Shaping a nanobody against a HigA antidote protein

A proline set between two arginines marks this site on a bacterial addiction module antidote protein of the HigA family. Around it lie helices bearing both charged and hydrophobic side chains.

Target sequence: MTVIIRKRRPTAPGEILIESILRPRGISISRFAEAVGCSRKHMSDIVNGKVRVEGNMAARIGKVLGTSAQVWINLQAAVDGFEAERAMRRWKPRMTFPPMDQAA

Starting nanobody: QVQLQESGGGLVQPGGSLRLSCAASGRTLEKISPSWFRQAPGKEREFVATAIWSINLTFYADSVQGRFTVSRDNAKNTVYLQMNSLKPEDTAVYYCAIYQKDEYGEGQRYWGQGTQVTVSS

Here is the predicted structure of the unmutated complex.
Amino acid sequence: MTVIIRKRRPTAPGEILIESILRPRGISISRFAEAVGCSRKHMSDIVNGKVRVEGNMAARIGKVLGTSAQVWINLQAAVDGFEAERAMRRWKPRMTFPPMDQAA
Amino acid sequence: QVQLQESGGGLVQPGGSLRLSCAASGRTLEKISPSWFRQAPGKEREFVATAIWSINLTFYADSVQGRFTVSRDNAKNTVYLQMNSLKPEDTAVYYCAIYQKDEYGEGQRYWGQGTQVTVSS
Repeated sequence: MTVIIRKRRPTAPGEILIESILRPRGISISRFAEAVGCSRKHMSDIVNGKVRVEGNMAARIGKVLGTSAQVWINLQAAVDGFEAERAMRRWKPRMTFPPMDQAA
Repeated sequence: QVQLQESGGGLVQPGGSLRLSCAASGRTLEKISPSWFRQAPGKEREFVATAIWSINLTFYADSVQGRFTVSRDNAKNTVYLQMNSLKPEDTAVYYCAIYQKDEYGEGQRYWGQGTQVTVSS
């Protein structure tokens, strides 16, 4: 049994796209860019994690691959959440409102 | 350092079924993206299926859609390919491959040695 300790950055949507879909299926970055209607440079930036996958692009990717847009939005949101929590490690709230269940 | 071993291949009649297994050893398969490929004699290796468990998404080649199913058993570190309604054109050596990040965050793809599936009357 493997114990998962969440210390690592979630896999970005671009990495899922290139490593789990495009490369196994033999789909080049250029052909996929053509399919979604963006430049090869933009798609390269997406798969290398330099550009976020936002709603418009998530919808295009979903239509091309036969998935929902939400799949790609959720993958990006996991990365965004990780980055936000790391960026806010030193930020301190002026006050808190903890959940009542935990306060009981 | 991940080692993959396919098994479950064999000779089967058209319309029959087989279940291939891909057992992993070495590092754990915590967040795997397994893919299945096949290579028929004289042809290039072709995509069969890929699964991305973290987002509950699976893709199949058109030629196997509706007949093949990918699944896993996390306790056994094993991925399966259930092949139903087999046809002579499914005859090939079947390979599994697993993409996984190492401890430094770099992706590595690991391949098995293959298992023969022969569909013949």

Every structure and outcome here is a computer prediction, and no binding has been measured. Numbering is sequential along each chain, not by an antibody scheme.

That proline is the target's Pro24, and the nanobody's framework residues Phe37 and Phe47 start out resting against it. Each round makes substitutions in the parent, the best nanobody so far, and is compared with it.

1. Q: What do Lys31Gln in CDR1 and Ile52Met in CDR2 do together? A: They are predicted to diminish binding. In the parent, Lys31 has no lasting contact, while Ile52 sits against the target's Ile16, Ser20 and Ile21. The variant cannot be placed reliably. A longer, flexible methionine may fit poorly there, but neither substitution is tested alone.

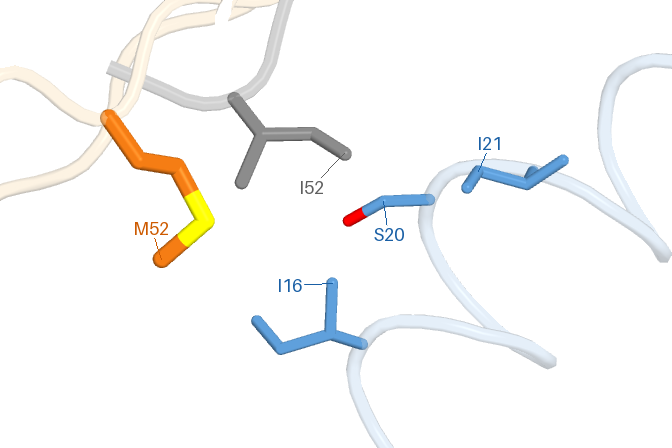
Ile52Met beside target Ile16, Ser20 and Ile21, with the old side chain gray, the new one orange and target residues blue. Only one of the repeated predictions is pictured each time, with dashes for its possible hydrogen bonds; the text goes by what most predictions agree on, which may be fewer bonds.

2. Q: What follows from Glu106Lys in CDR3? A: It is predicted to boost binding, and the variant becomes the parent. Neither side chain holds a contact with the target, so contacts do not explain the gain. The charge reversal might act at a distance or through the loop's shape.

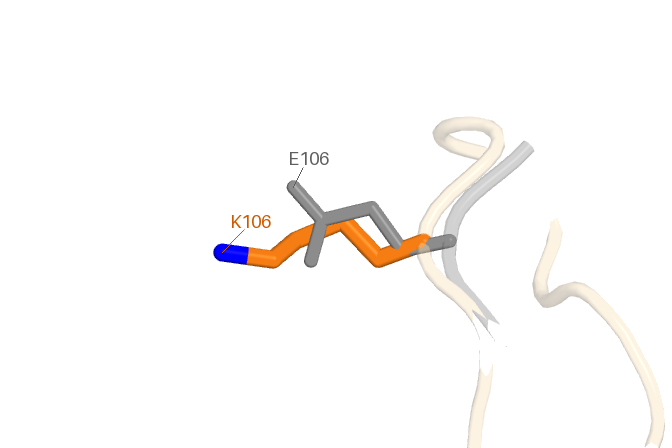
Glu106Lys, with no target residue near enough to draw.

3. Q: How does the nanobody fare with Ser35Gln in CDR1, Ile52Leu in CDR2 and Tyr99Arg in CDR3? A: Predicted binding diminishes sharply. The parent's Ser35 grazes target Pro24, Ile52 fills its hydrophobic spot, and Tyr99 lies against target Glu15 and Glu19, hydrogen bonding to Glu15. Arginine might seem suited to those acids, but no dependable pose emerges, and the cause cannot be singled out.

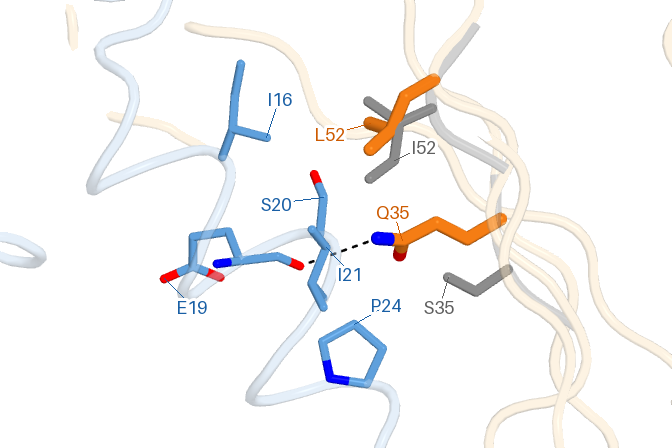
Ile52Leu and Ser35Gln with target Ile16, Glu19, Ser20, Ile21 and Pro24.

4. Q: What about Ile52Val alone? A: It is predicted to diminish binding greatly. Valine keeps isoleucine's branched shape but is a carbon shorter, and the position of the nanobody becomes uncertain. This parent may rely on that extra reach toward the target's Ile16, Ser20 and Ile21.

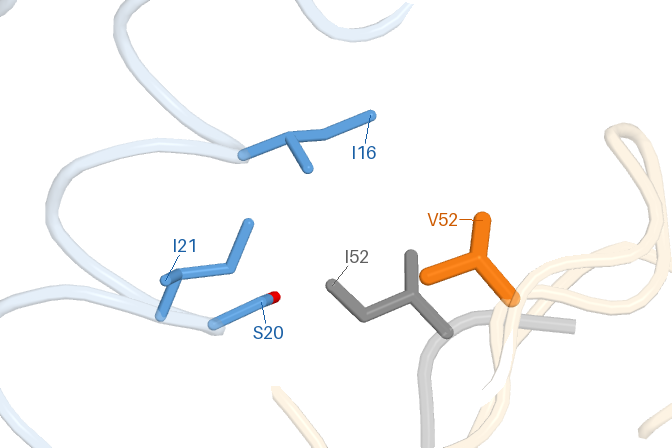
Ile52Val with target Ile16, Ser20 and Ile21.

5. Q: What happens with Ser54Thr and Leu57Pro, both in CDR2? A: The pair is predicted to diminish binding severely. Beforehand, Ser54 brushes target Ile16 and Leu57 leans on target Thr67; afterward, the model finds no convincing arrangement. Proline restricts the backbone and could distort the loop, though threonine may share the blame.

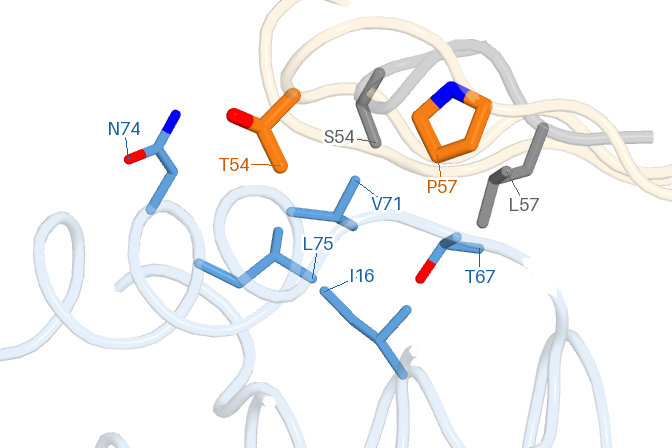
Leu57Pro and Ser54Thr with target Ile16, Thr67, Val71, Asn74 and Leu75.

6. Q: Does Asp102Thr in CDR3 matter? A: Predicted binding is essentially unchanged, and the parent stays. Neither residue keeps hold of the target, which is consistent with the negative charge being dispensable.

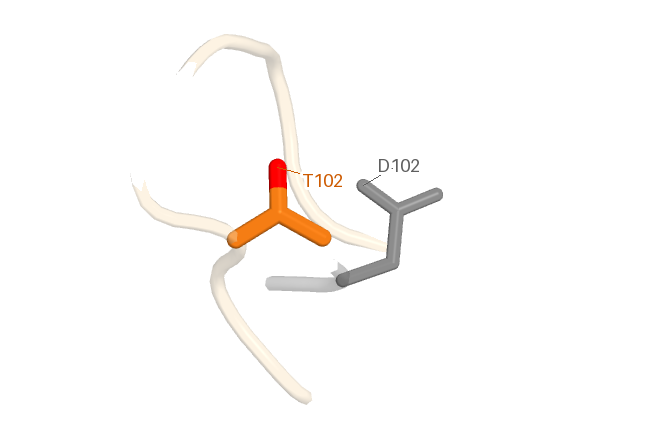
Asp102Thr, with no target residue within drawing range.

7. Q: What is the effect of Phe59Leu in CDR2? A: It is predicted to diminish binding. Phe59 spans the target's Ile21, Arg25 and Leu65, whereas leucine reaches only Ile21. Both are hydrophobic, so the breadth of the flat ring probably matters.

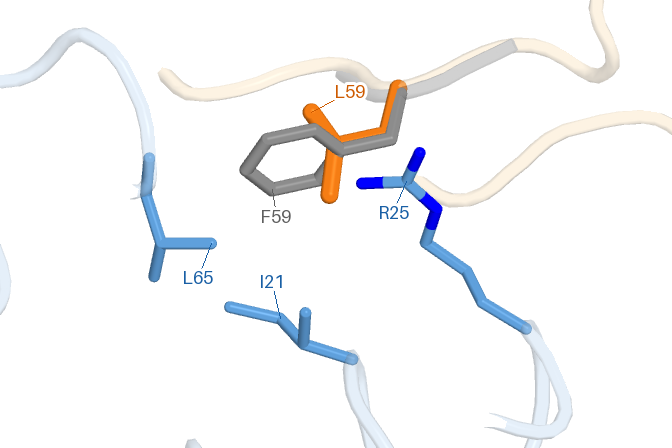
Phe59Leu with target Ile21, Arg25 and Leu65.

8. Q: How do Thr50Ile, Phe59His and Tyr99Gln work together? A: They are predicted to diminish binding markedly. In CDR2, Ile50 touches target Ser20 but lacks the hydroxyl that bonded to its backbone. His59 hydrogen bonds to target Arg25 and the Leu65 backbone, while Gln99 bonds to target Glu19 instead of Glu15.

The nanobody also shifts. Its Leu57 meets target Val71 and Trp72, but its Ser33 loses a hydrogen bond to target Ser20, and its Ile52 leaves Ser20 and Ile21. The new contacts apparently cannot repay those losses.

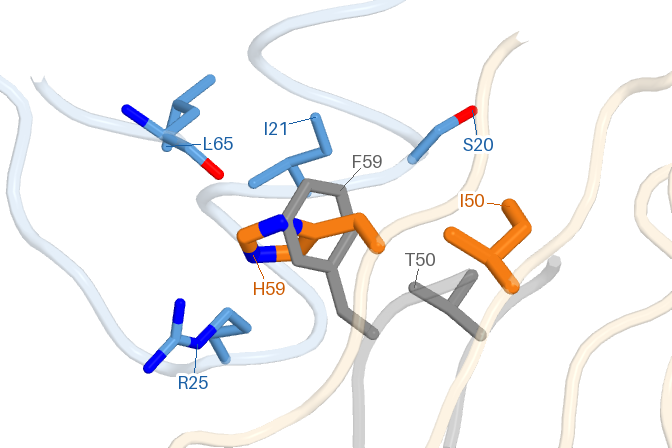
Phe59His and Thr50Ile with target Ser20, Ile21, Arg25 and Leu65.

9. Q: What comes of Ser35Asp? A: Predicted binding diminishes steeply. Aspartate, like serine, only skims target Pro24, but the nanobody's Ser33 and Thr50 both lose their hydrogen bonds to target Ser20. A negative charge near target Glu19 may unsettle this region.

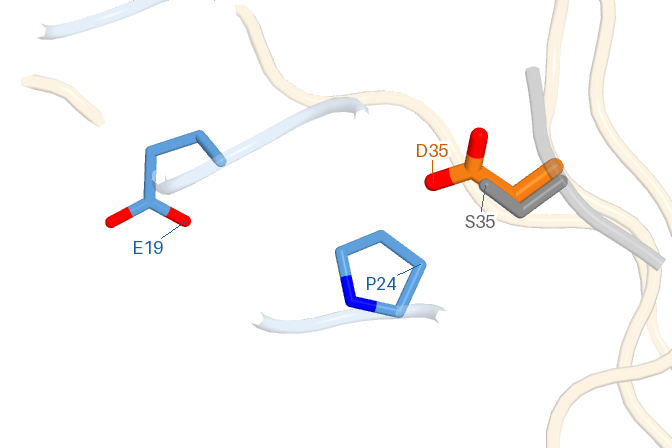
Ser35Asp with target Glu19 and Pro24.

10. Q: And Leu57Ser, Phe59Asp and Tyr99Asn combined? A: They are predicted to diminish binding heavily, leaving no trustworthy pose. Small polar groups replace the side chains that covered target Thr67, the patch around Ile21, and the Glu15 and Glu19 pair. Lost packing is a plausible cause, though it cannot be assigned to one position.

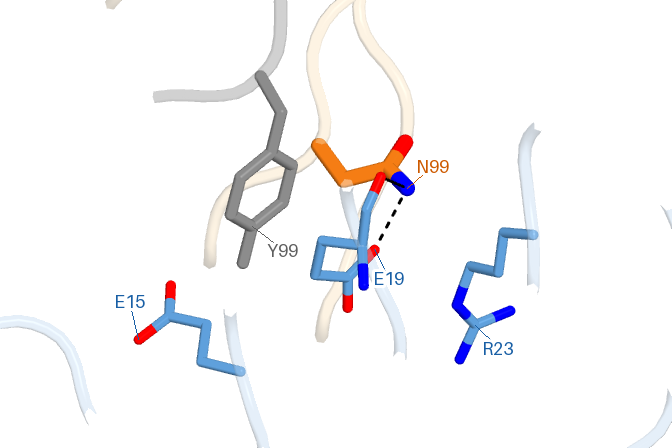
Tyr99Asn with target Glu15, Glu19 and Arg23.

11. Q: What does Lys31Tyr do? A: It is predicted to boost binding and is carried forward. Tyrosine, like lysine, makes no persistent contact with the target, so any influence is presumably indirect, perhaps through the shape of CDR1.

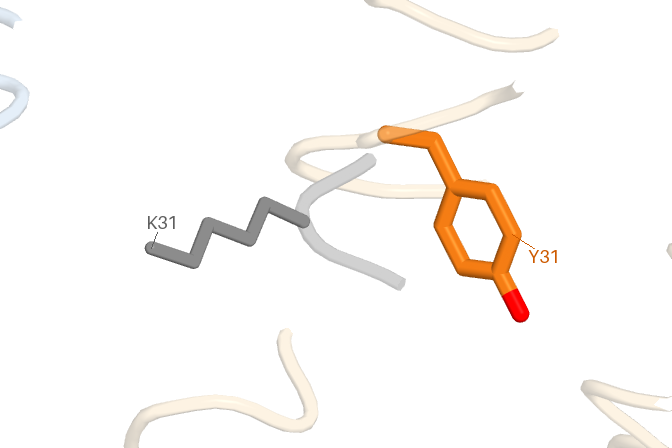
Lys31Tyr, with the old binder laid onto the new pose and no target residue close enough to draw.

12. Q: How does Ser33Asn in CDR1 fare? A: The model predicts diminished binding. Both residues touch target Ser20 and hydrogen bond to it, so the contacts give no clear reason. The larger amide may simply fit less comfortably.

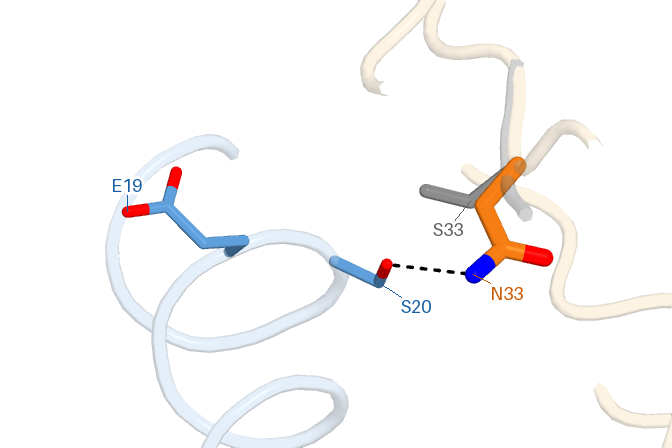
Ser33Asn with target Glu19 and Ser20.

13. Q: What results from Ser35His with Asp102Gly? A: Predicted binding holds about level, and the parent is kept. His35 settles against target Ser20 and Pro24. Gly102 gives up aspartate's faint touch on target Arg8, and the nanobody's Lys101 loses its salt bridge to target Glu15. Gains and losses may cancel. The room for histidine suggests that aspartate's trouble at position 35 is charge rather than size.

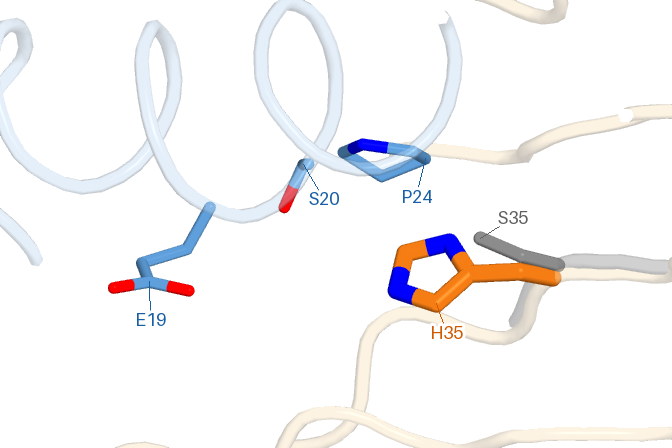
Ser35His with target Glu19, Ser20 and Pro24.

14. Q: What happens when Ile52Val is paired with Leu57Ile? A: The pair is predicted to boost binding and enters the parent. Val52 keeps target Ser20 and Ile21 but lets go of Ile16, and Ile57 only grazes target Gly66 and Thr67. Meanwhile the nanobody's Thr50 gains packing on target Pro24, and its Ile55 on target Trp72, suggesting that CDR2 reseats itself.

Valine's effect therefore depends on context. Both Ile57 and Tyr31 are new since round 4, and either could account for the difference.

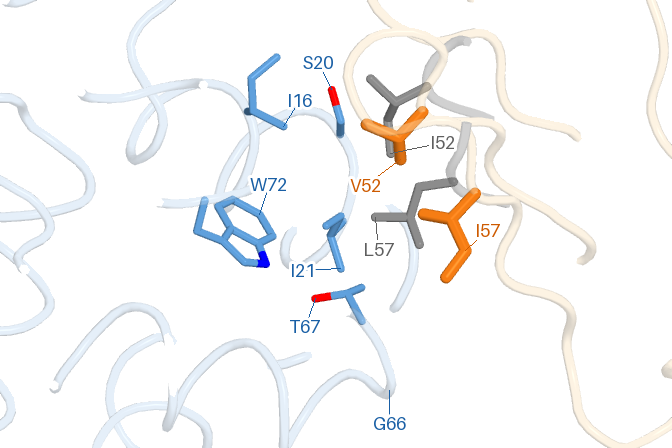
Ile52Val and Leu57Ile with target Ile16, Ser20, Ile21, Gly66, Thr67 and Trp72.

15. Q: What does Glu30Pro in CDR1 change? A: Binding is predicted to stay much the same, so the parent stands. Glutamate has no regular partner and proline just brushes target Arg8, suggesting a tolerant edge position.

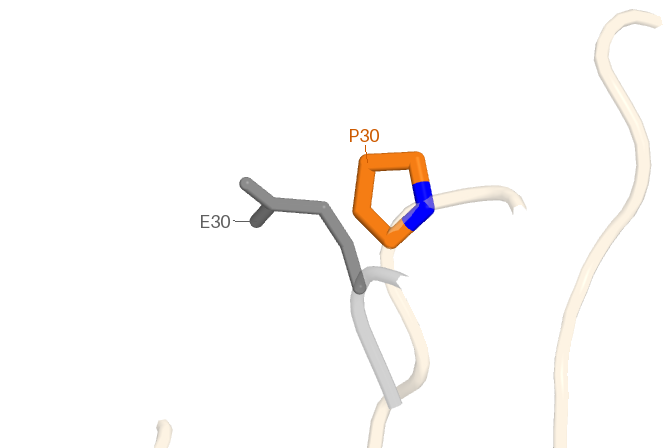
Glu30Pro, with no target residue drawn because none is close enough.

16. Q: What is the effect of Tyr99Val? A: It is predicted to diminish binding drastically. Valine still touches target Glu19 but loses both the packing and the hydrogen bond to Glu15, and the nanobody's Thr50 comes away from target Pro24. Tyrosine's long ring and terminal hydroxyl appear well matched to these glutamates.

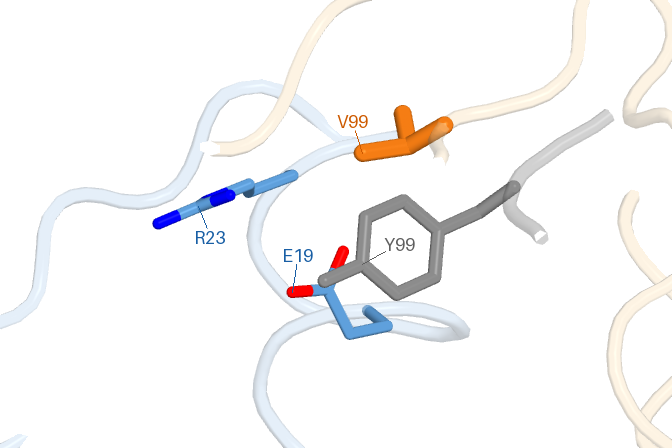
Tyr99Val with target Glu19 and Arg23, the old binder laid onto the new pose.

17. Q: How do Ile32Leu, Phe59Tyr and Arg109Tyr fare together? A: Predicted binding diminishes. In CDR1, Leu32 loses a light touch on target Thr11, and neighboring Ser33 loses its hydrogen bond to target Ser20. Tyr59 keeps the ring's packing and adds a bond to the target's Leu65 backbone.

In CDR3, Tyr109 lies against target Arg23, removing a pairing of like charges, but forfeits arginine's salt bridge and backbone hydrogen bond to target Glu19. The lost bonds may outweigh the gains, though no substitution is isolated.

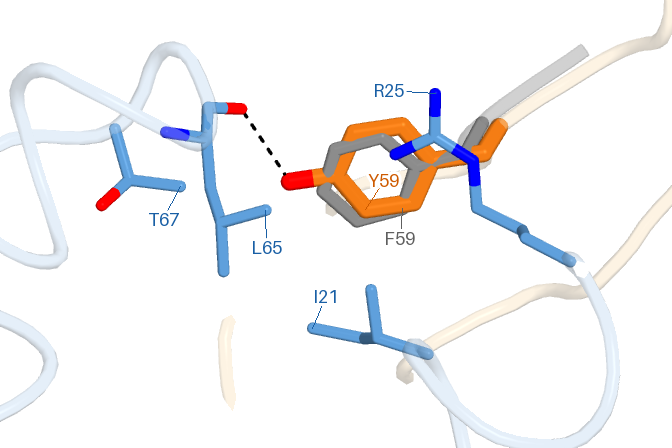
Phe59Tyr with target Ile21, Arg25, Leu65 and Thr67.

18. Q: What do Pro34Ser, Ser54Val and Asp102Thr do together? A: They are predicted to boost binding, and all are kept. Position 34 in CDR1 stays clear of the target, hydrophobic Val54 packs against target Ile16 where serine only brushed it, and Thr102 grazes target Arg8.

The nanobody's Lys101 trades its salt bridge with target Glu15 for a hydrogen bond to the target's Arg9 backbone, while its Gly107 backbone bonds to Glu15. Its Ile55 leaves target Trp72. Covering Ile16 plausibly helps, but the credit belongs to the group.

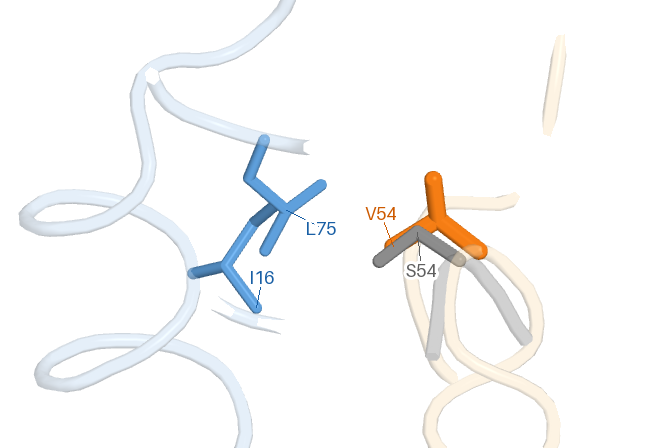
Ser54Val with target Ile16 and Leu75.

The round 18 design is the best overall, with a confidently modelled interface and far better predicted binding than the start. It carries Lys31Tyr, Pro34Ser, Ile52Val, Ser54Val, Leu57Ile, Asp102Thr and Glu106Lys.

Final nanobody: QVQLQESGGGLVQPGGSLRLSCAASGRTLEYISSSWFRQAPGKEREFVATAVWVINITFYADSVQGRFTVSRDNAKNTVYLQMNSLKPEDTAVYYCAIYQKTEYGKGQRYWGQGTQVTVSS

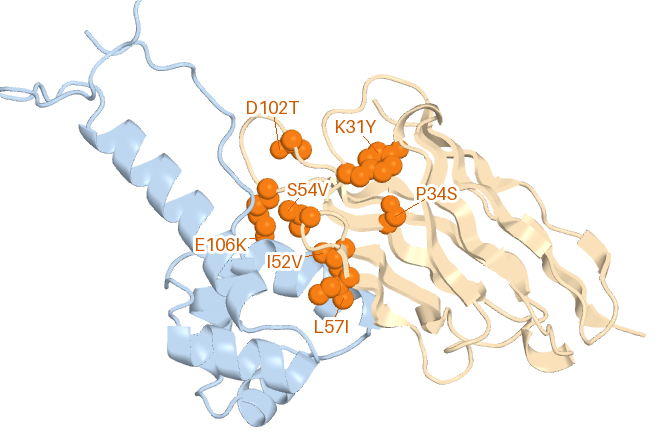
The final complex, with the target pale blue, the nanobody pale orange and side chains that differ from the start as orange spheres.

What does this target want from a binder? The predictions favor a broad aromatic ring at nanobody position 59, across target Ile21, Arg25 and Leu65. They also favor branched hydrophobic residues at 52, 54, 55 and 57, chosen in combination, to cover target Ile21, Ile16, Val71, Leu75 and Thr67. Framework Phe37 and Phe47 remain on target Pro24, though neither is varied.

On the polar side, the favored designs keep small hydroxyl side chains at 33 and 50 for target Ser20, tyrosine at 99 for Glu15 and Glu19, and arginine at 109 for Glu19. Tyr31 and Lys106 improve predicted binding without steady contacts.

The predictions argue against an acid at 35, asparagine at 33, smaller aliphatic residues at 59 or 99, and shortening position 52 without regard to the rest of the design. Proline at 57 also warrants caution, although it is tested only in a pair.